# Side-chain replacements in a minibinder against a bacterial transporter

The starting design was a 92-residue helical minibinder modelled against a bacterial transporter. The target sequence may represent a single domain of that protein.

Target sequence: MHAAGPKNPLHGITLQMIVTQLVEHYGWEMLGRMIPINCFNWQPSIKSSLVFLRRTPWARDKVEALYLDSLPDMKAGEQGKEQDSGEDALKES

Starting design: PSVKDLNPSQKKVFYEMVDGLDEVDKSLSDEKEQREVASRWFNVLMSAGKGAPKVLEAFINYVGKDDGIVIIGLLENEEVREVQKVDDIINQ

Modelled complex:
Amino acid sequence: MHAAGPKNPLHGITLQMIVTQLVEHYGWEMLGRMIPINCFNWQPSIKSSLVFLRRTPWARDKVEALYLDSLPDMKAGEQGKEQDSGEDALKES
Amino acid sequence: PSVKDLNPSQKKVFYEMVDGLDEVDKSLSDEKEQREVASRWFNVLMSAGKGAPKVLEAFINYVGKDDGIVIIGLLENEEVREVQKVDDIINQ
Repeated sequence: MHAAGPKNPLHGITLQMIVTQLVEHYGWEMLGRMIPINCFNWQPSIKSSLVFLRRTPWARDKVEALYLDSLPDMKAGEQGKEQDSGEDALKES
Repeated sequence: PSVKDLNPSQKKVFYEMVDGLDEVDKSLSDEKEQREVASRWFNVLMSAGKGAPKVLEAFINYVGKDDGIVIIGLLENEEVREVQKVDDIINQ
């Protein structure tokens, strides 16, 4: 009896954290192109985005999916084989 | 301006816009339905013609900027550009 179903990869991750990290990584303009909802294109802010996403679960799903797809590039602190998280040398560009 | 500064035709538009925001919440999270409600809201706003800036400002003051962004966020890109033009007039 293998319960190999996916864990909730967003456990402990608030919507505010998700949007904040996506905005820091992509910026508002690129984020709005990737997910075409105009809360990212017209007077965007973290606060207004959260208000919008709480009322539009379909948009929230898109944002969460993008976050999961972006985790490898954002280095969201996922525990892995590397036990030291303080890599001082930025990767060679 | 507030709703009391609107003429009767503009007040009718204002209240229909407020109802539109309430209808987004009632759409039970259906994207297509929410976007259709938002498009109707946009058309109601535009029906105010030259009064649209006054009506939009009254609407935002009444519901609050964050809640106004919910329905604007559901608009098509072309519609948002028109709302931006209306909003630019308010800031003049």

All structures and binding outcomes here were computed, not measured.

The binder's helix 4 ran through the middle of the interface. Its Ile69 and Ile72 lay against target Trp42, as did Val80, Gln84 and Asp87 from helix 5. Binder Val70 and Leu74 covered a patch formed by target Val51, Phe52, Arg55 and Trp58. Target Asn38 made hydrogen bonds with binder Asn77 and with the binder's backbone at Gly73 and Leu75.

From helix 2, binder Glu31, Gln34 and Arg35 met target Trp58. Salt bridges joined binder Glu31 to target Lys62, binder Asp66 to target Lys47, and binder Asp25 and Asp67 to target Arg55.

Each trial made one replacement in the current lead, which at first was the starting design.

## 1. Ile72Met

The Ile72Met variant was predicted to be a weaker binder than the current lead. Ile72, in helix 4, had rested against target Trp42, whereas the methionine variant could not be placed reliably on the target. A flexible, unbranched chain may support the indole ring less well than a compact, branched one. Ile72 stayed.

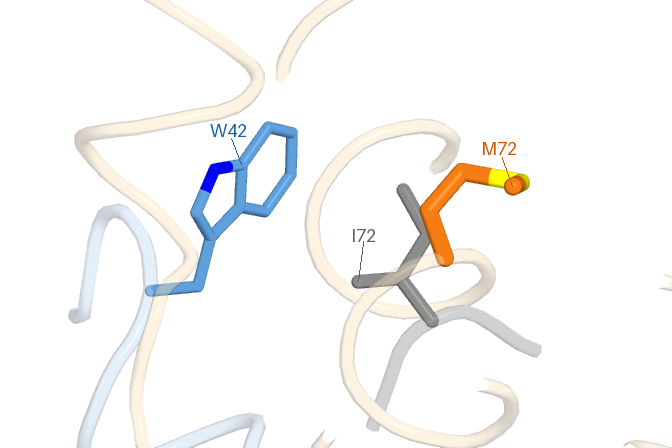
Ile72Met beside target Trp42, with the variant laid onto the earlier pose, the old side chain in gray, the new one in orange and the target residue in blue. Each close-up shows one of several predicted models, with close polar atoms joined by dashes; the description keeps to bonds found in a majority of the models.

## 2. Lys65Ser

Judged against the current lead, Lys65Ser gave diminished predicted binding. Lys65, in helix 4, had lain against target Gln43, and no dependable pose emerged with serine. Lysine's long hydrocarbon stem may provide packing that serine is too short to supply, and serine is also less favorable in a helix. The replacement was dropped.

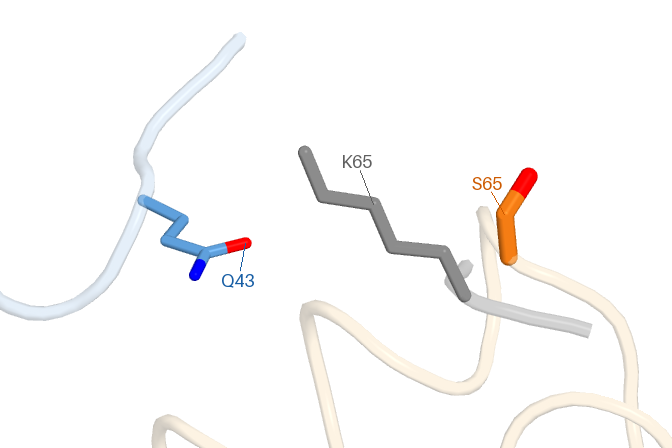
Lys65Ser near target Gln43, with the variant laid onto the earlier pose.

## 3. Asp87Leu

Looked at Asp87Leu next, and the predicted call was enhanced binding. Asp87, in helix 5, had touched target Trp42 and hydrogen-bonded to target Gln43. Leucine kept only the tryptophan contact, while binder Ile69 lost its own contact with that ring. A nonpolar neighbor probably suited the indole well enough to outweigh both losses. This variant became the current lead.

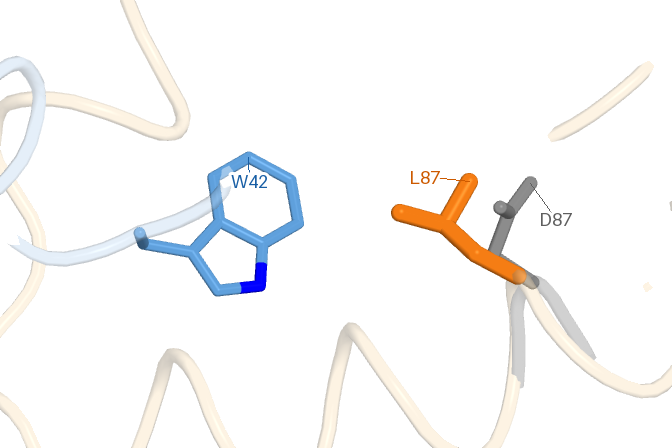
Asp87Leu beside target Trp42, with the old binder laid onto the new pose.

## 4. Gln84Phe

The short version for Gln84Phe: much worse binding was predicted. In the current lead, Gln84 of helix 5 both leaned on target Trp42 and hydrogen-bonded to it. The variant had no trustworthy pose to inspect, but a phenyl ring cannot make that bond and may have been too bulky for the space. Gln84 was retained.

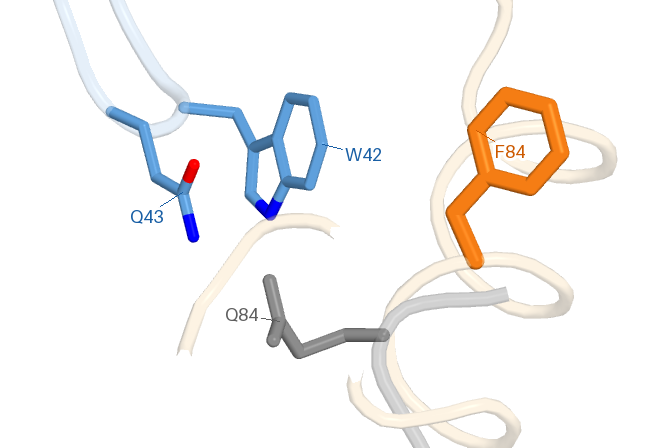
Gln84Phe near target Trp42 and Gln43, with the variant laid onto the earlier pose.

## 5. Ile72Gly

The Ile72Gly variant was computed to be a far weaker binder than the current lead, and its position on the target was uncertain. Glycine removed the whole side chain that had met target Trp42, and its backbone flexibility may also have loosened helix 4. Isoleucine again stayed.

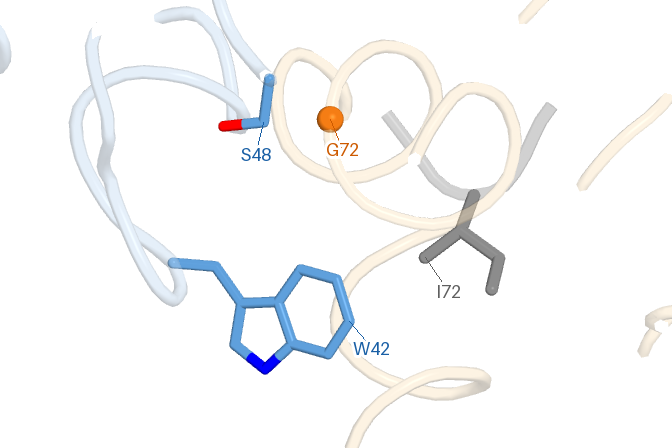
Ile72Gly near target Trp42 and Ser48, with the variant laid onto the earlier pose.

## 6. Gly68Phe

Compared with the current lead, Gly68Phe conferred improved binding in the prediction. Gly68, in helix 4, had made no consistent contact with the target, whereas phenylalanine reached target Trp42. Two contacts seen in the starting design also returned: binder Val70 against target Phe52, and the hydrogen bond from binder Asn77 to target Asn38. The new ring probably buried more of the tryptophan, and replacing glycine may have steadied the helix. The current lead became Gly68Phe/Asp87Leu.

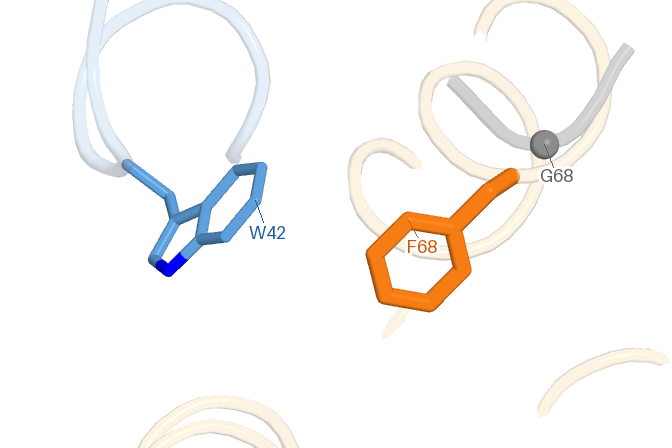
Gly68Phe beside target Trp42.

## 7. Val70Ile

Looked at Val70Ile, which was predicted to reduce binding. Val70, in helix 4, had sat against target Phe52 and Arg55. Isoleucine kept both and added target Val51, so the contacts did not explain the decline. Touching more of the target was not enough to improve the design, and Val70 was kept.

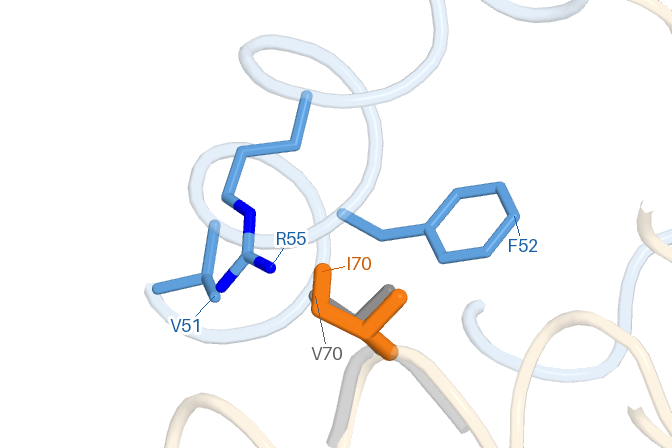
Val70Ile with target Val51, Phe52 and Arg55.

## 8. Glu31Ile

In short, Glu31Ile was expected to make binding much worse. Glu31, in helix 2, had lain along target Trp58 while forming a salt bridge with target Lys62. The isoleucine variant yielded no reliable bound arrangement. Although isoleucine offers nonpolar surface, it cannot pair with lysine, which was a plausible cause of the drop. The current lead stood.

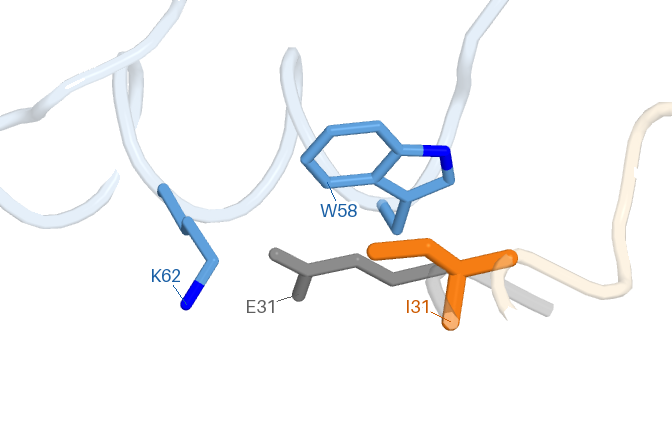
Glu31Ile with target Trp58 and Lys62.

## 9. Ile72Tyr

The Ile72Tyr variant was modelled as a far weaker binder than the current lead. Tyrosine still met target Trp42 and also reached target Asn38. However, binder Asn77 lost its hydrogen bond to that asparagine, and binder Val80 lost contact with the tryptophan, so the large ring may have crowded its neighbors. Together with methionine and glycine, this suggested a site closely matched to isoleucine, which remained in place.

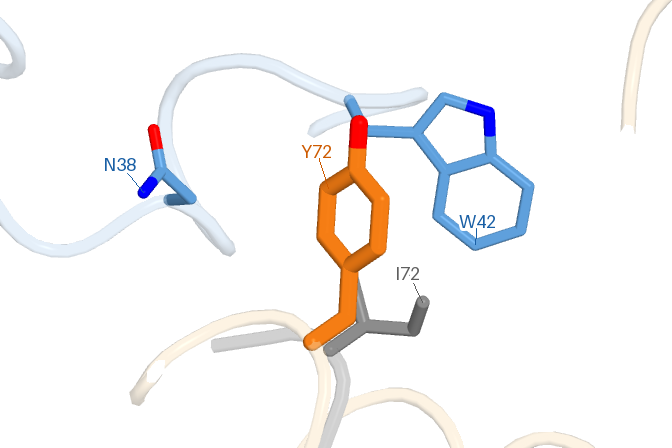
Ile72Tyr with target Asn38 and Trp42.

## 10. Asp25Ala

Judged against the current lead, Asp25Ala made essentially no difference to predicted binding. Asp25, in helix 1, had formed a salt bridge with target Arg55, and alanine had no lasting contact with the target. The bridge appeared dispensable, perhaps because binder Asp67 also paired with that arginine. The replacement was not carried forward.

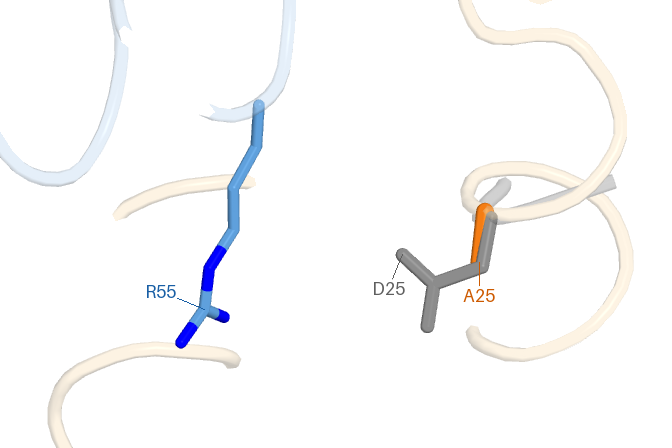
Asp25Ala near target Arg55.

## 11. Phe68Tyr

Turned to Phe68Tyr, where the predicted call was sharply reduced binding. Unlike phenylalanine, tyrosine at this helix 4 position did not stay against target Trp42. Binder Leu87 also lost that ring, and the bond between binder Asn77 and target Asn38 disappeared. The added hydroxyl may have been too large or too polar for the packing around the indole. Phe68 was kept.

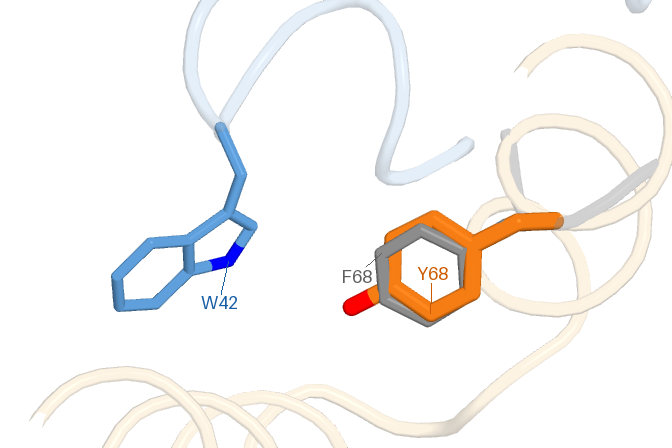
Phe68Tyr near target Trp42.

## 12. Ile69Val

The short version for Ile69Val: about the same predicted binding. Ile69, in helix 4, had touched target Ser48 and Val51, while valine, one carbon smaller, reached only the serine. The lost contact apparently contributed little. The current lead kept Ile69.

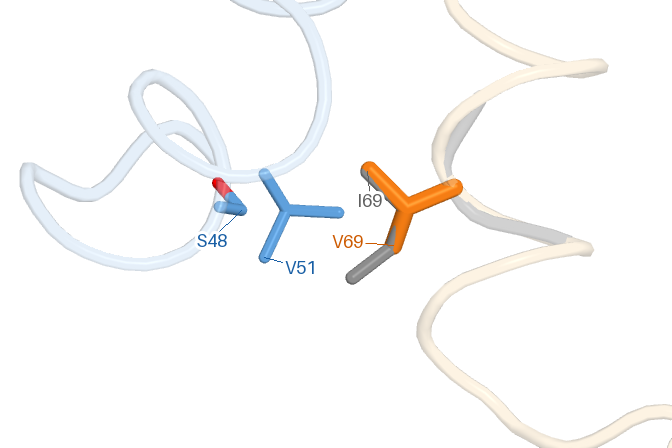
Ile69Val with target Ser48 and Val51.

## 13. Glu31Lys

The Glu31Lys variant was predicted to bind far more weakly than the current lead. Lysine preserved the helix 2 contact with target Trp58 but put a positive charge near target Lys62, where there had been a salt bridge. Binder Asn77 also lost its bond to target Asn38. Exchanging attraction for repulsion probably contributed to the decline, and Glu31 stayed.

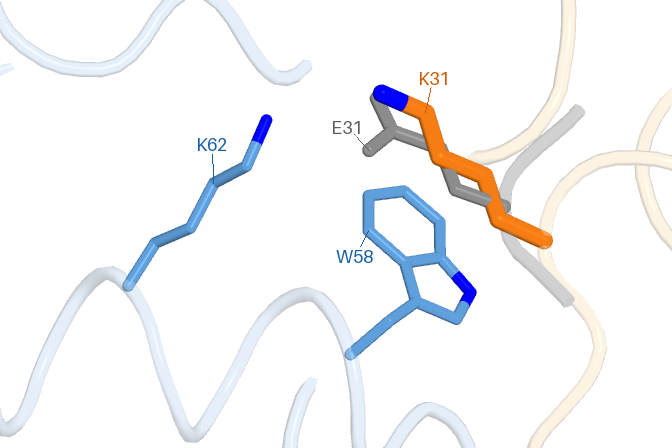
Glu31Lys with target Trp58 and Lys62.

## 14. Glu31His

Relative to the current lead, Glu31His greatly diminished computed binding. Histidine still lay against target Trp58 but made no salt bridge to target Lys62, and binder Leu74 lost its contact with the tryptophan. Isoleucine, lysine and histidine all lack glutamate's negative charge, which was the simplest explanation for their shared outcome. The current lead was unchanged.

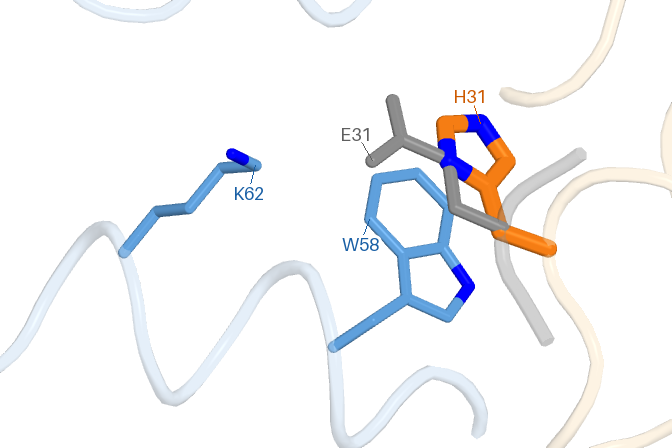
Glu31His with target Trp58 and Lys62.

## 15. Gln34Ser

Looked at Gln34Ser, and the prediction was greatly enhanced binding. Both side chains hydrogen-bonded from helix 2 to target Trp58, so the visible gains lay elsewhere. Binder Leu28, in helix 1, now rested against target Thr56 and made a hydrogen bond from its backbone to target Trp58. The shorter serine may have let this part of the binder settle closer. The current lead became Gln34Ser/Gly68Phe/Asp87Leu.

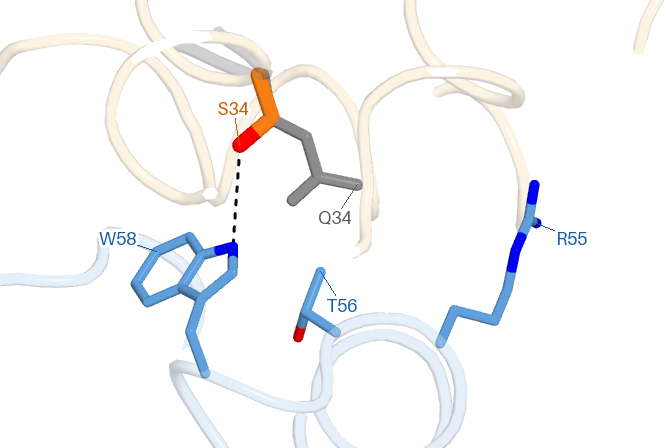
Gln34Ser with target Arg55, Thr56 and Trp58.

## 16. Leu28Arg

In brief, Leu28Arg was expected to worsen binding. Leu28, in helix 1, had nestled against target Arg55 and Thr56, with its backbone bonded to target Trp58. Arginine gave up all of these and touched target Pro57 instead. A long, positive side chain was probably a poor fit beside the target's arginine. Leu28 was retained.

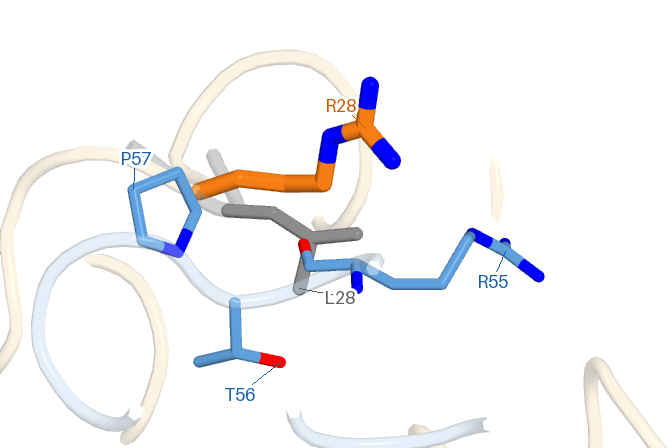
Leu28Arg with target Arg55, Thr56 and Pro57.

## The final design and what the predictions favor

The best design in the series was Gln34Ser/Gly68Phe/Asp87Leu. It ranked far above the starting design, and its interface was predicted with confidence.

Final sequence: PSVKDLNPSQKKVFYEMVDGLDEVDKSLSDEKESREVASRWFNVLMSAGKGAPKVLEAFINYVGKDDFIVIIGLLENEEVREVQKVLDIINQ

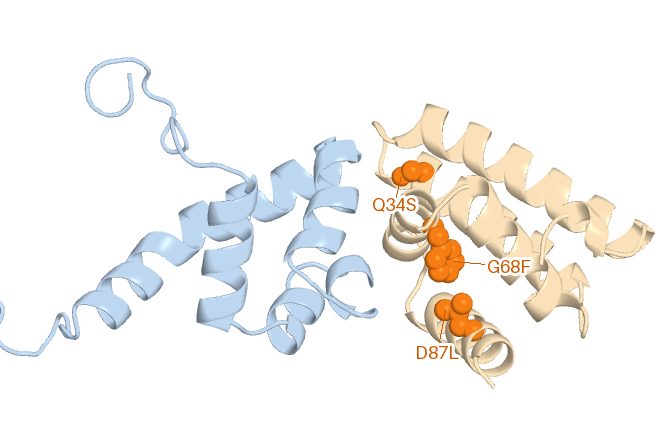
The whole final complex, with the target in pale blue, the binder in pale orange and the side chains of Gln34Ser/Gly68Phe/Asp87Leu as orange spheres.

The predictions favor a close-fitting, mostly nonpolar enclosure for target Trp42, built from binder Phe68, Ile72, Val80 and Leu87, with Gln84 supplying a hydrogen bond. Shape appeared to matter as much as hydrophobicity. The results argue against tyrosine at 68, phenylalanine at 84, and methionine, glycine or tyrosine at 72. They also favor preserving the hydrogen bonds to target Asn38, since several poor variants lost the one from binder Asn77, although its contribution was never tested alone.

Around target Trp58, the predictions favor glutamate at binder position 31 to pair with target Lys62, a small hydrogen-bonding serine at 34, and leucine over arginine at 28. Uncharged or positive side chains at 31 look best avoided. Against target Phe52 and Arg55, valine is preferred to isoleucine at binder position 70. Binder positions 25 and 69 appear more forgiving, having accepted alanine and valine respectively with little change in predicted binding.